# Notes on a nanobody interface: seventeen residues of reasoning about charge, shape and contactTarget, a ribosomal protein L7Ae/L30e/S12e/Gadd45 domain-containing protein from a Tissierellia bacterium: MNSGEVWKTKVLSLLGFAAKSGNLVTGSFAVDRALKEGSIDLLLFSEETSKKTIASFLHQRDLPSAVLTDSATMSKLTGVSNRHVFAVKRGKLAEAMIKEISRR

Starting binder, a nanobody: QVQLVESGGGVVQTGDSLMLSCTVSGHTSRIYSRGWFRQTPRKQREFVAAIDLSDGSTIYGNSVKGRFTVSRDNAKNMVYLRMNSLKPEDTAVYFCAVNKLMLSLTEDEEDYNYWGQGTQVTVSS

Backbone model:
């Protein structure tokens, strides 16, 4: 297993934990609302998310953000379907994910 | 708010070299790549170069490859564009731009979230 796949495997595992622990907001409407409340540390997008949609969310807050993986994988890990925009709440899971992405 | 300021523009002769600098103020540590674009009044904005601030990877537009070099100084939060063998065709306003998406190094201007005001470069015959 090369190092590039290890970081991604870890981030995807942490995404699943965030979903199970109530630390993940899913869907554009819910994420937009959560950003206004200010409790979000990381934005994530599926590979299918349009550039216009990504830009609209990045304009709202200066937060770490990434396009992570395809929509099907995001759905499998999070337990929700047809979602392209996700936000990880402030806390240790967000910090861990950001660290793994940054040191890839 | 993130603010970008380009500097180093001016009037030079064909064949000269020039170095542009991009400074970022109000910045958070979430910025992962910087791009350089250029614009003349009659053309769409053209990609020039970009650099990934974490690993130093670079990409170049075809019209400048081999002549221009983008580099970084992360300690000073600065990015540079060294322009060698300048031609009249390089005359443009040069913009620095920031892409906030992690895992992204791109030529597409739609992927850049913050833009400077630009600095004029004029290359005389």
């Amino acid at each position: 297993m090369n190092s590039g796949e290890v970081w991604k495997t870890k981030v995807l595992s942490l995404l699943g934990f965030a979903a199970k622990s109530g630390n993940l907001v899913t869907g554009s409407f819910a994420v937009d609302r959560a950003l206004k409340e200010g409790s979000i540390d990381l934005l994530l997008f599926s590979e299918e998310t349009s550039k216009k949609t990504i830009a609209s969310f990045l304009h709202q807050r200066d937060l770490p953000s990434a396009v992570l993986t395809d929509s099907a994988t995001m759905s499998k890990l999070t337990g929700v379907s047809n979602r392209h925009v996700f936000a990880v709440k402030r806390g240790k899971l967000a910090e861990a994910m950001i660290k793994e992405i940054s040191r890839r | 708010q993130v603010q970008l300021v380009e500097s180093g523009g001016g009037v030079v002769q064909t064949g000269d070299s020039l170095m542009l600098s991009c400074t970022v103020s109000g910045h958070t540590s979430r910025i992962y790549s910087r791009g350089w674009f250029r614009q003349t009044p009659r053309k769409q904005r053209e990609f020039v170069a970009a650099i990934d601030l974490s690993d130093g990877s670079t990409i170049y537009g075809n019209s400048v490859k081999g002549r221009f070099t983008v580099s970084r100084d992360n300690a000073k939060n600065m990015v540079y564009l060294r322009m060698n063998s300048l031609k009249p065709e390089d005359t443009a306003v040069y913009f620095c731009a920031v892409n906030k998406l992690m895992l992204s190094l791109t030529e597409d201007e739609e992927d850049y979230n913050y833009w400077g005001q630009g600095t004029q470069v004029t290359v005389s015959s």

Every structure and outcome here was computed by a prediction model, not measured at the bench. Residues are numbered sequentially along each chain.

## 1. T28→Y, L101→F, D111→S

The starting nanobody served as the first template. In CDR1, T28 hydrogen-bonded to target D62. In CDR3, L101 filled a greasy pocket formed by target F45, I54, L58, S65 and A66, while D111 made a salt bridge with target K51. The mutant carried all three substitutions and came out far behind in the prediction, so the template stayed. The model could not place it with confidence, leaving no new contacts to read. Serine's lack of charge to offer K51 may have contributed, but the three effects cannot be separated.

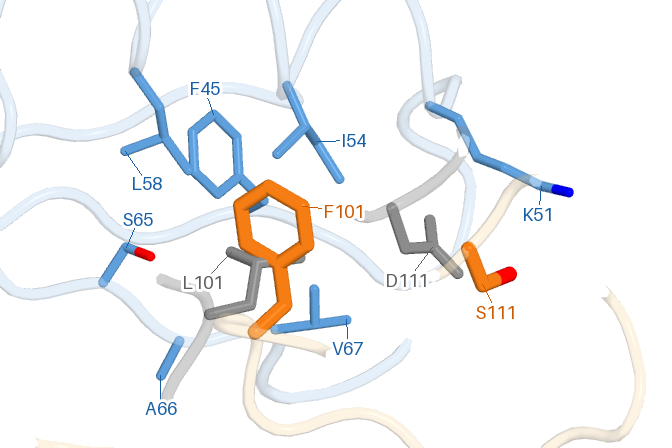
L101→F and D111→S, with the old side chains in gray, the new ones in orange and target residues including K51, I54 and L58 in blue. Only one of the repeated predictions is pictured each time, with dashes for its possible hydrogen bonds; a bond that most other predictions lack is treated as absent in the text.

## 2. D52→N, K100→I, M102→W

D52, in CDR2, formed a salt bridge with target R104. In CDR3, K100 paired with target D62 and hydrogen-bonded to the backbone of L58 and R61, while M102 packed against P64, S65 and I101 and shared a backbone-to-backbone hydrogen bond with S65. Changing all three was predicted to destabilize the complex strongly, and the template was kept. Again no reliable pose emerged. Two of the substitutions removed a charge that had faced an opposite charge on the target, a plausible part of the loss.

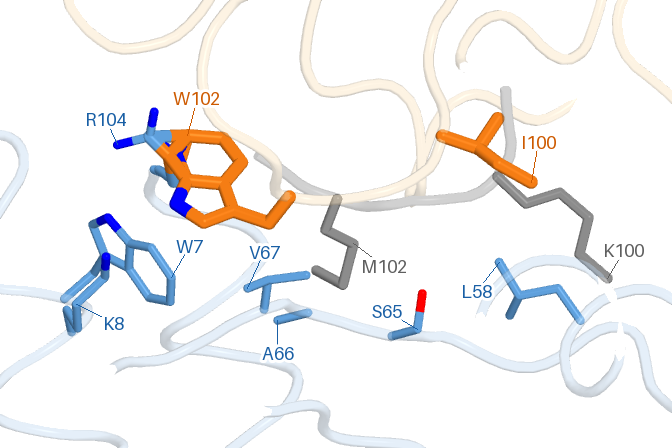
K100→I and M102→W, with target residues including L58, S65, A66 and R104.

## 3. L103→R, N113→Q

Both positions are in CDR3. L103 packed on target W7, A66, I101 and R104; N113 made only slight contact with L58. With both substitutions, predicted binding was greatly improved, and this mutant became the template. R103 still lay against W7 and R104, and its side chain now hydrogen-bonded to the backbone of target I101 and R103, despite the like charge of nearby R104. Q113 packed on A55, L58 and H59, and its backbone hydrogen-bonded to H59. Arginine's added polar reach probably helped, but the pair was tested together, so neither earns sole credit.

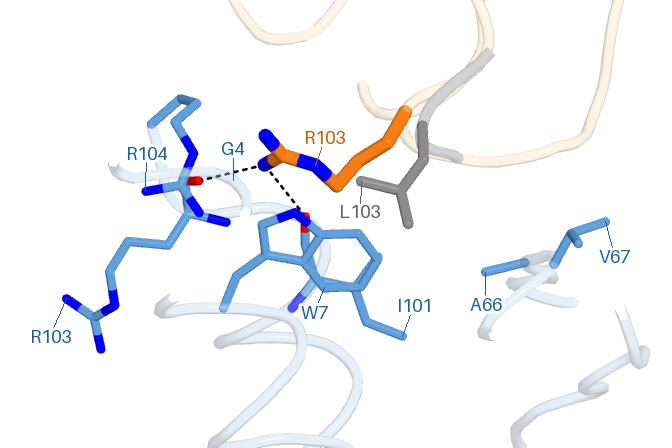
L103→R, with target residues including W7, I101, R103 and R104.

## 4. K100→W, M102→W

K100 still held its salt bridge with target D62 and its hydrogen bond to the backbone of L58. M102 still packed on P64, S65 and I101 and kept its backbone pairing with S65. This mutant put tryptophan at both positions, and it came out far behind in the prediction; the template did not change. Its pose was too uncertain to interpret. Tryptophan is bulky and cannot replace lysine's positive charge beside D62, which may explain some of the drop.

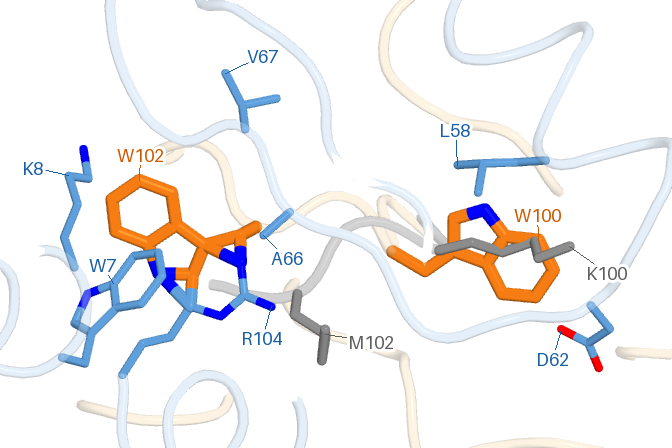
K100→W and M102→W, with target residues including L58, D62, A66 and R104.

## 5. M102→I, E109→P

M102 had the same contacts as before, and E109, also in CDR3, had no steady contact with the target. Predicted binding of the double mutant was reduced, though less drastically than in the failures so far, and the template stayed in place. I102 kept every listed contact of the methionine, and P109 touched the target no more than the glutamate had. The contacts therefore do not explain the result, nor show which substitution was responsible.

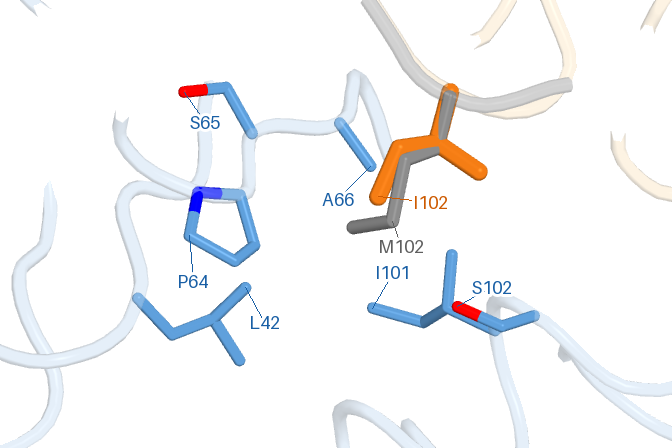
M102→I, with target residues including P64, S65, A66 and I101.

## 6. T28→H, L101→W, D108→Y

T28 now only grazed target D62. L101 packed on F45, I54, L58, S65, A66 and V67, and D108, in CDR3, formed a salt bridge with K51. The triple mutant was predicted to destabilize the complex by a wide margin, and the template was retained. No trustworthy pose was available. Tyrosine lacks the negative charge that D108 had offered K51, and tryptophan is much larger than leucine; either could have hurt.

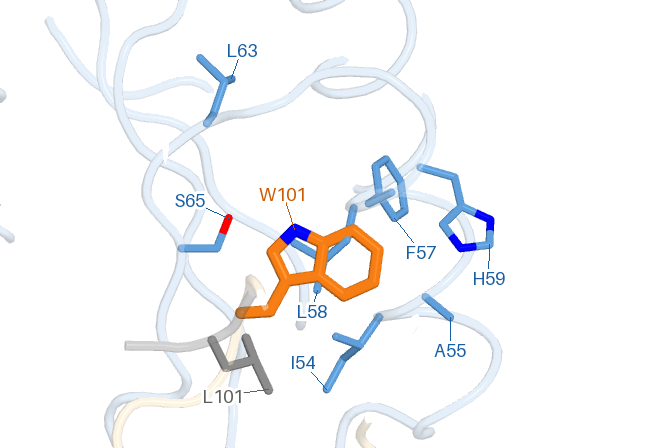
L101→W, laid onto the earlier design's pose, with target residues including I54, L58, H59 and S65.

## 7. Y32→H, M102→T

Y32, in CDR1, hydrogen-bonded to target D62. M102 packed on P64, S65 and I101 and paired with S65 through the backbone. Together, the two substitutions left predicted binding much reduced, so the template carried over unchanged. The new arrangement could not be modelled confidently. Threonine is shorter and more polar than methionine, so it probably filled the space beside P64 and I101 less well, although the histidine may share the blame.

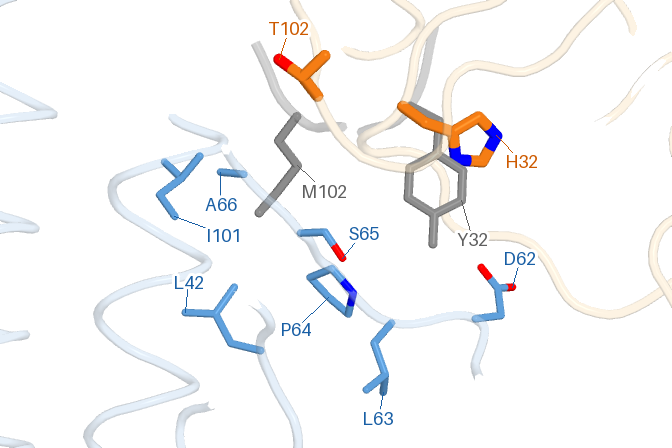
Y32→H and M102→T, laid onto the earlier design's pose, with target residues including D62, P64, S65 and I101.

## 8. L101→M, D111→G

L101 occupied its pocket of F45, I54, L58, S65, A66 and V67; D111 packed on K51 and formed a salt bridge with it. The mutant fell far behind the template in the prediction and was not carried forward. Here the pose could be read. M101 kept all the leucine's contacts except V67, whereas G111 merely grazed K51, and Q113 lost its packing on A55. The missing salt bridge is the clearest likely cause, since glycine has no side chain to supply a charge.

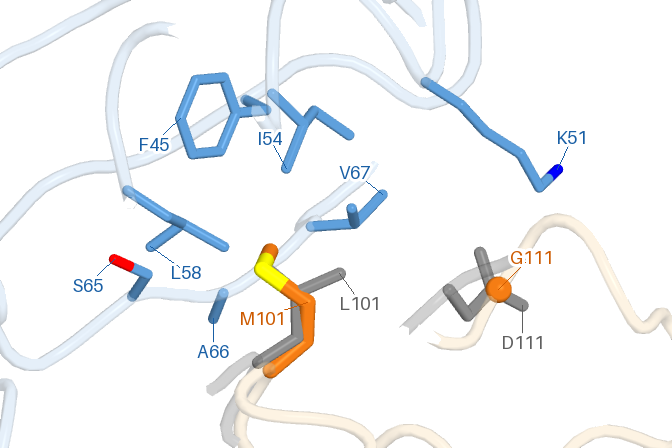
L101→M and D111→G, with target residues including F45, K51, I54 and L58.

## 9. R30→N, R34→V, L101→V

R30 and R34, both in CDR1, had no steady contact with the target, while L101 still packed broadly in its pocket. The triple mutant came out ahead in the prediction, by a clear but not large margin, and became the template. N30 hydrogen-bonded to both the side chain and the backbone of D62 and packed on L63 and P64. V34 stayed clear of the target. V101 touched only A66, while the backbone of K100 gained a hydrogen bond to S65. The new polar contacts of N30 are a likely source of the gain, but no single substitution was isolated.

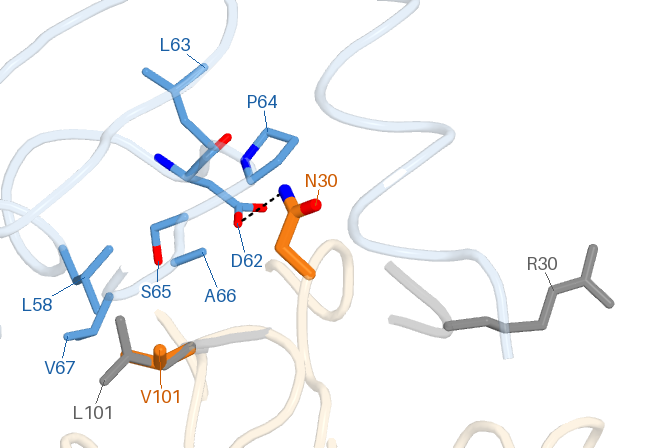
R30→N and L101→V, with target residues including D62, L63, P64 and A66.

## 10. R103→E, D111→N

The binder's R103 packed on target W7, I101 and R104 and hydrogen-bonded to the backbone of target I101 and R103. D111 held its salt bridge with K51. Reversing the first charge and neutralizing the second was predicted to destabilize the complex severely; the template remained. E103 formed a salt bridge with K51, and N111 still packed on that lysine, but R103's former contacts were gone, as were N30's with D62 and L63. One new salt bridge apparently did not make up for these losses.

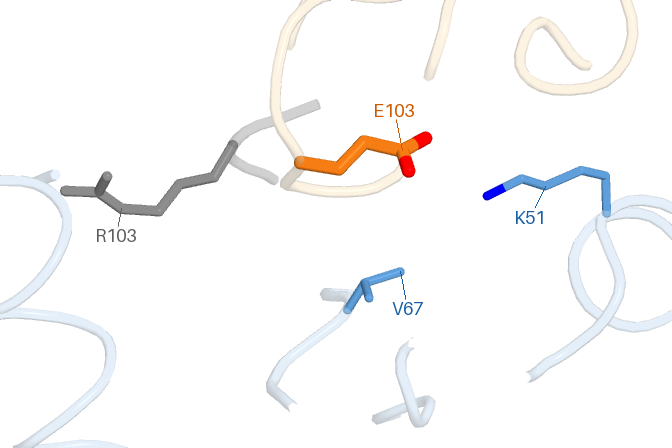
R103→E, with the old binder laid onto the new pose, near target residues K51 and V67.

## 11. M102→I

This mutant had a single substitution. M102 packed on P64, S65 and I101 and paired with S65 through the backbone. Predicted binding dropped sharply, and the template was kept. I102 packed on V67 instead, without the pairing to S65. V101 gained contacts with I54 and L58, but N30 lost its hydrogen bonds to D62. Isoleucine is branched and stiffer than methionine, so it may have suited this site poorly.

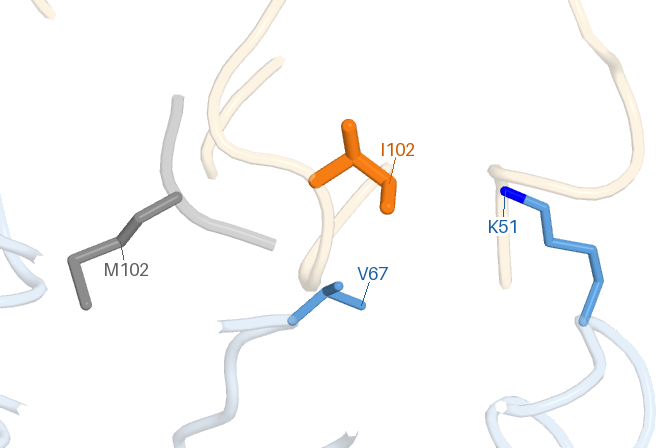
M102→I, with the old binder laid onto the new pose, near target residues K51 and V67.

## 12. Y32→R

By now Y32 only grazed target P64. Replacing it with arginine put the mutant far behind in the prediction, and the template stood. R32 packed on R104, placing two positive charges close together. N30 lost its hydrogen bonds to D62, although Y114 gained hydrogen bonds to D62 and the backbone of L58. Repulsion between the arginines is a reasonable explanation.

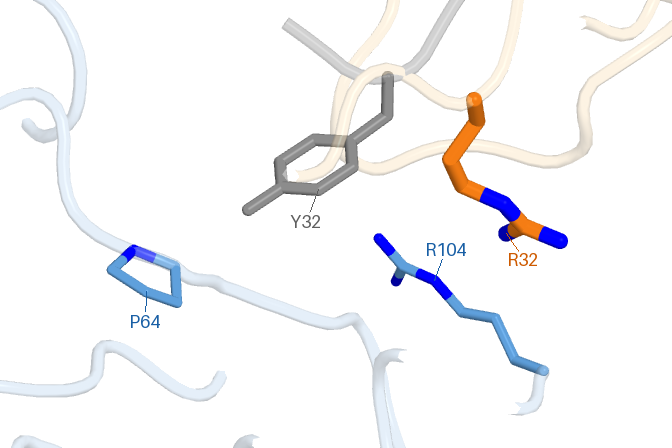
Y32→R, with target residues P64 and R104.

## 13. D111→Q, Y114→K

D111 packed on K51 and formed a salt bridge with it, and Y114, also in CDR3, packed on H59. The double mutant was predicted to bind far less well, so the template was not replaced. The whole pose shifted. Q111 packed on I54 rather than K51, K114 had no steady contact, and N30 lost much of its hold around D62. Losing the charge opposite K51 probably mattered, but the shift and the second substitution blur the cause.

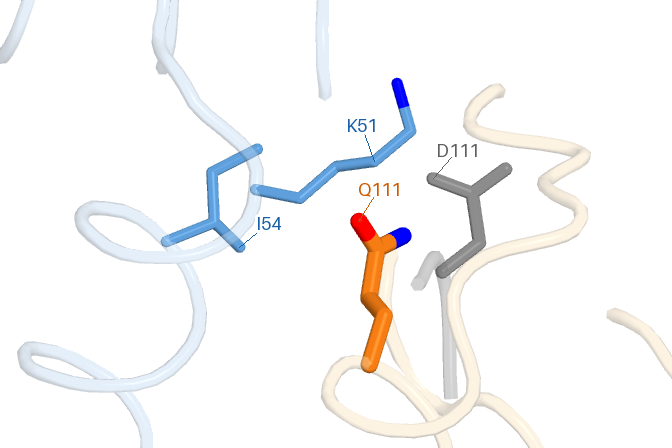
D111→Q, with target residues K51 and I54.

## 14. E109→P

E109 had no steady contact with the target, and this time it was changed alone. Predicted binding was improved, clearly though not hugely, and the mutant became the template. P109 did not touch the target either, so the contacts do not explain the gain. Proline is more rigid than glutamate and might steady the loop, but that is only a guess.

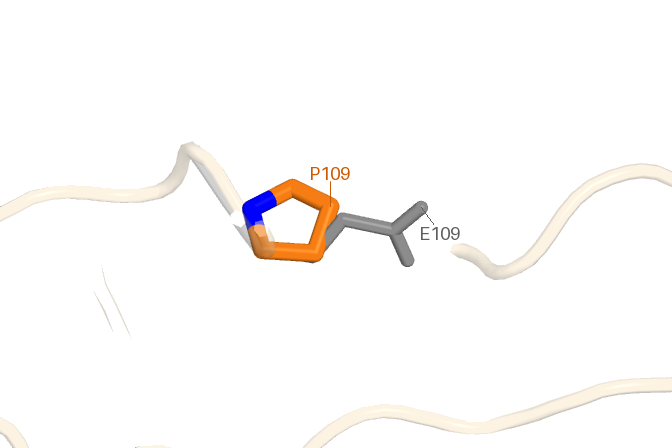
E109→P, with no target residue close enough to be drawn.

## 15. N30→D

N30 hydrogen-bonded to the side chain and backbone of D62 and packed on D62, L63 and P64. This single substitution, close in size but negatively charged, was predicted to destabilize the complex greatly. The template was unchanged, and the mutant had no dependable pose. An aspartate here would probably be repelled by D62, which carries the same charge.

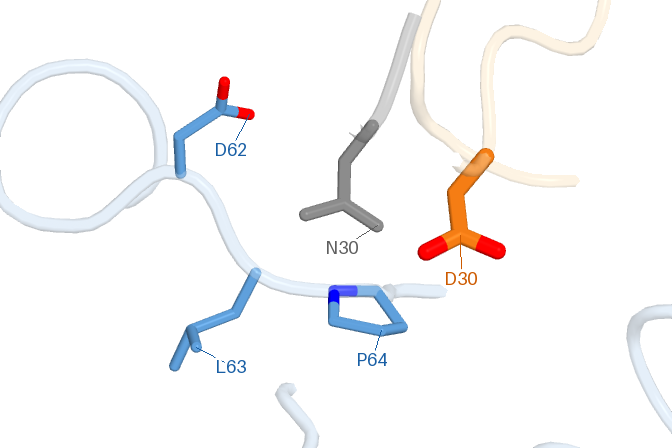
N30→D, with target residues D62, L63 and P64.

## 16. Y32→D, S54→R

Y32 grazed P64, and S54, in CDR2, grazed R104. With both changed, the mutant came out well behind in the prediction, and the template held. Its pose was again too uncertain to read. R54 would have brought a positive charge toward R104, a likely problem, but the contribution of D32 cannot be separated.

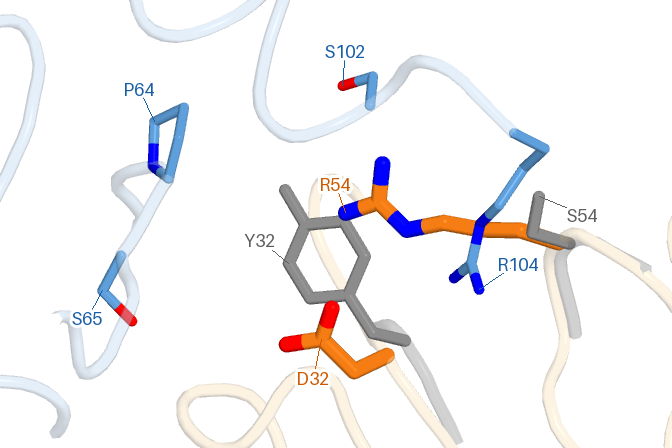
Y32→D and S54→R, laid onto the earlier design's pose, with target residues P64, S65, S102 and R104.

## 17. D55→Q, Q113→F

D55, in CDR2, formed a salt bridge with R104. Q113 packed on A55 and L58, and its backbone hydrogen-bonded to H59. The double mutant's predicted binding was strongly reduced, leaving the template as it was. Q55 still packed on R104 but without the salt bridge. F113 added contact with I54 but lost the hydrogen bond to H59. Greasy contact apparently did not compensate for the lost polar ones.

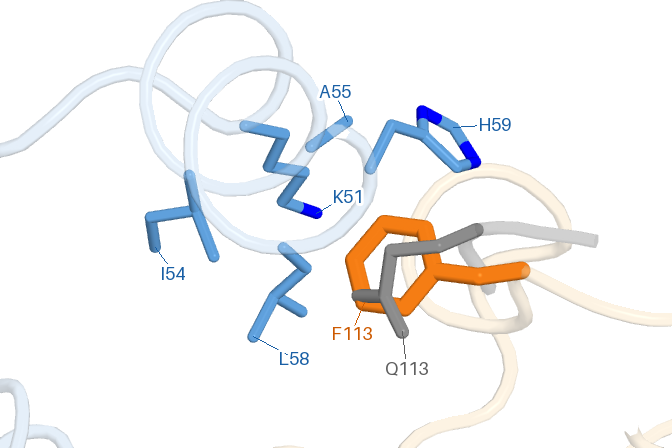
Q113→F, with target residues including I54, A55, L58 and H59.

## The final design

The best design overall was the mutant from section 14, predicted to bind far better than the starting nanobody. It combines R30→N, R34→V, L101→V, L103→R, E109→P and N113→Q.

Final binder: QVQLVESGGGVVQTGDSLMLSCTVSGHTSNIYSVGWFRQTPRKQREFVAAIDLSDGSTIYGNSVKGRFTVSRDNAKNMVYLRMNSLKPEDTAVYFCAVNKVMRSLTEDPEDYQYWGQGTQVTVSS

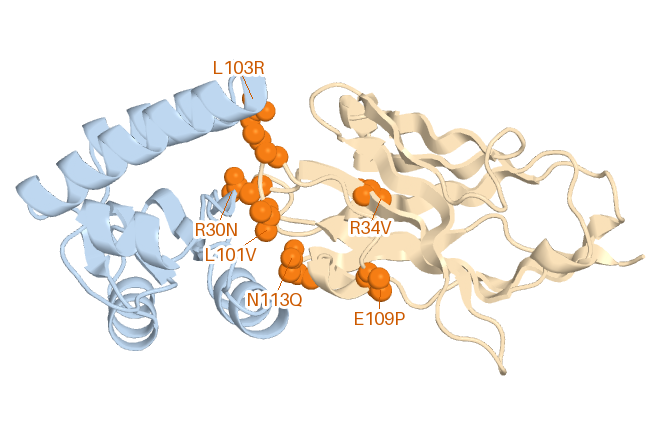
The whole final complex, with the target in pale blue, the binder in pale orange and the side chains that differ from the start as orange spheres.

## What this target wants from a binder

The predictions favor matching the target's charges. Acids at 52 and 55 face R104, an acid at 111 faces K51, and a lysine at 100 faces D62. Every neutral replacement at these positions lost heavily, though always alongside other substitutions.

At 30, they favor a neutral, hydrogen-bonding asparagine beside D62; aspartate failed there on its own. At 103, arginine is favored for its contacts with W7 and the backbone near I101, even with R104 nearby, though it was never tested alone.

Methionine is favored at 102, against P64, S65 and I101. Isoleucine alone lost badly, and tryptophan and threonine failed in combinations. Valine at 101 was part of an improvement, while phenylalanine, tryptophan and methionine there were part of failures, so a modest side chain looks safer. Glutamine at 113 and tyrosine at 32 are also worth keeping, and proline at 109 helped on its own for reasons the contacts do not show.

What to avoid, on this evidence, is adding positive charge near R104 from positions 32 or 54, adding negative charge beside D62 at position 30, and giving up a salt bridge for extra greasy contact.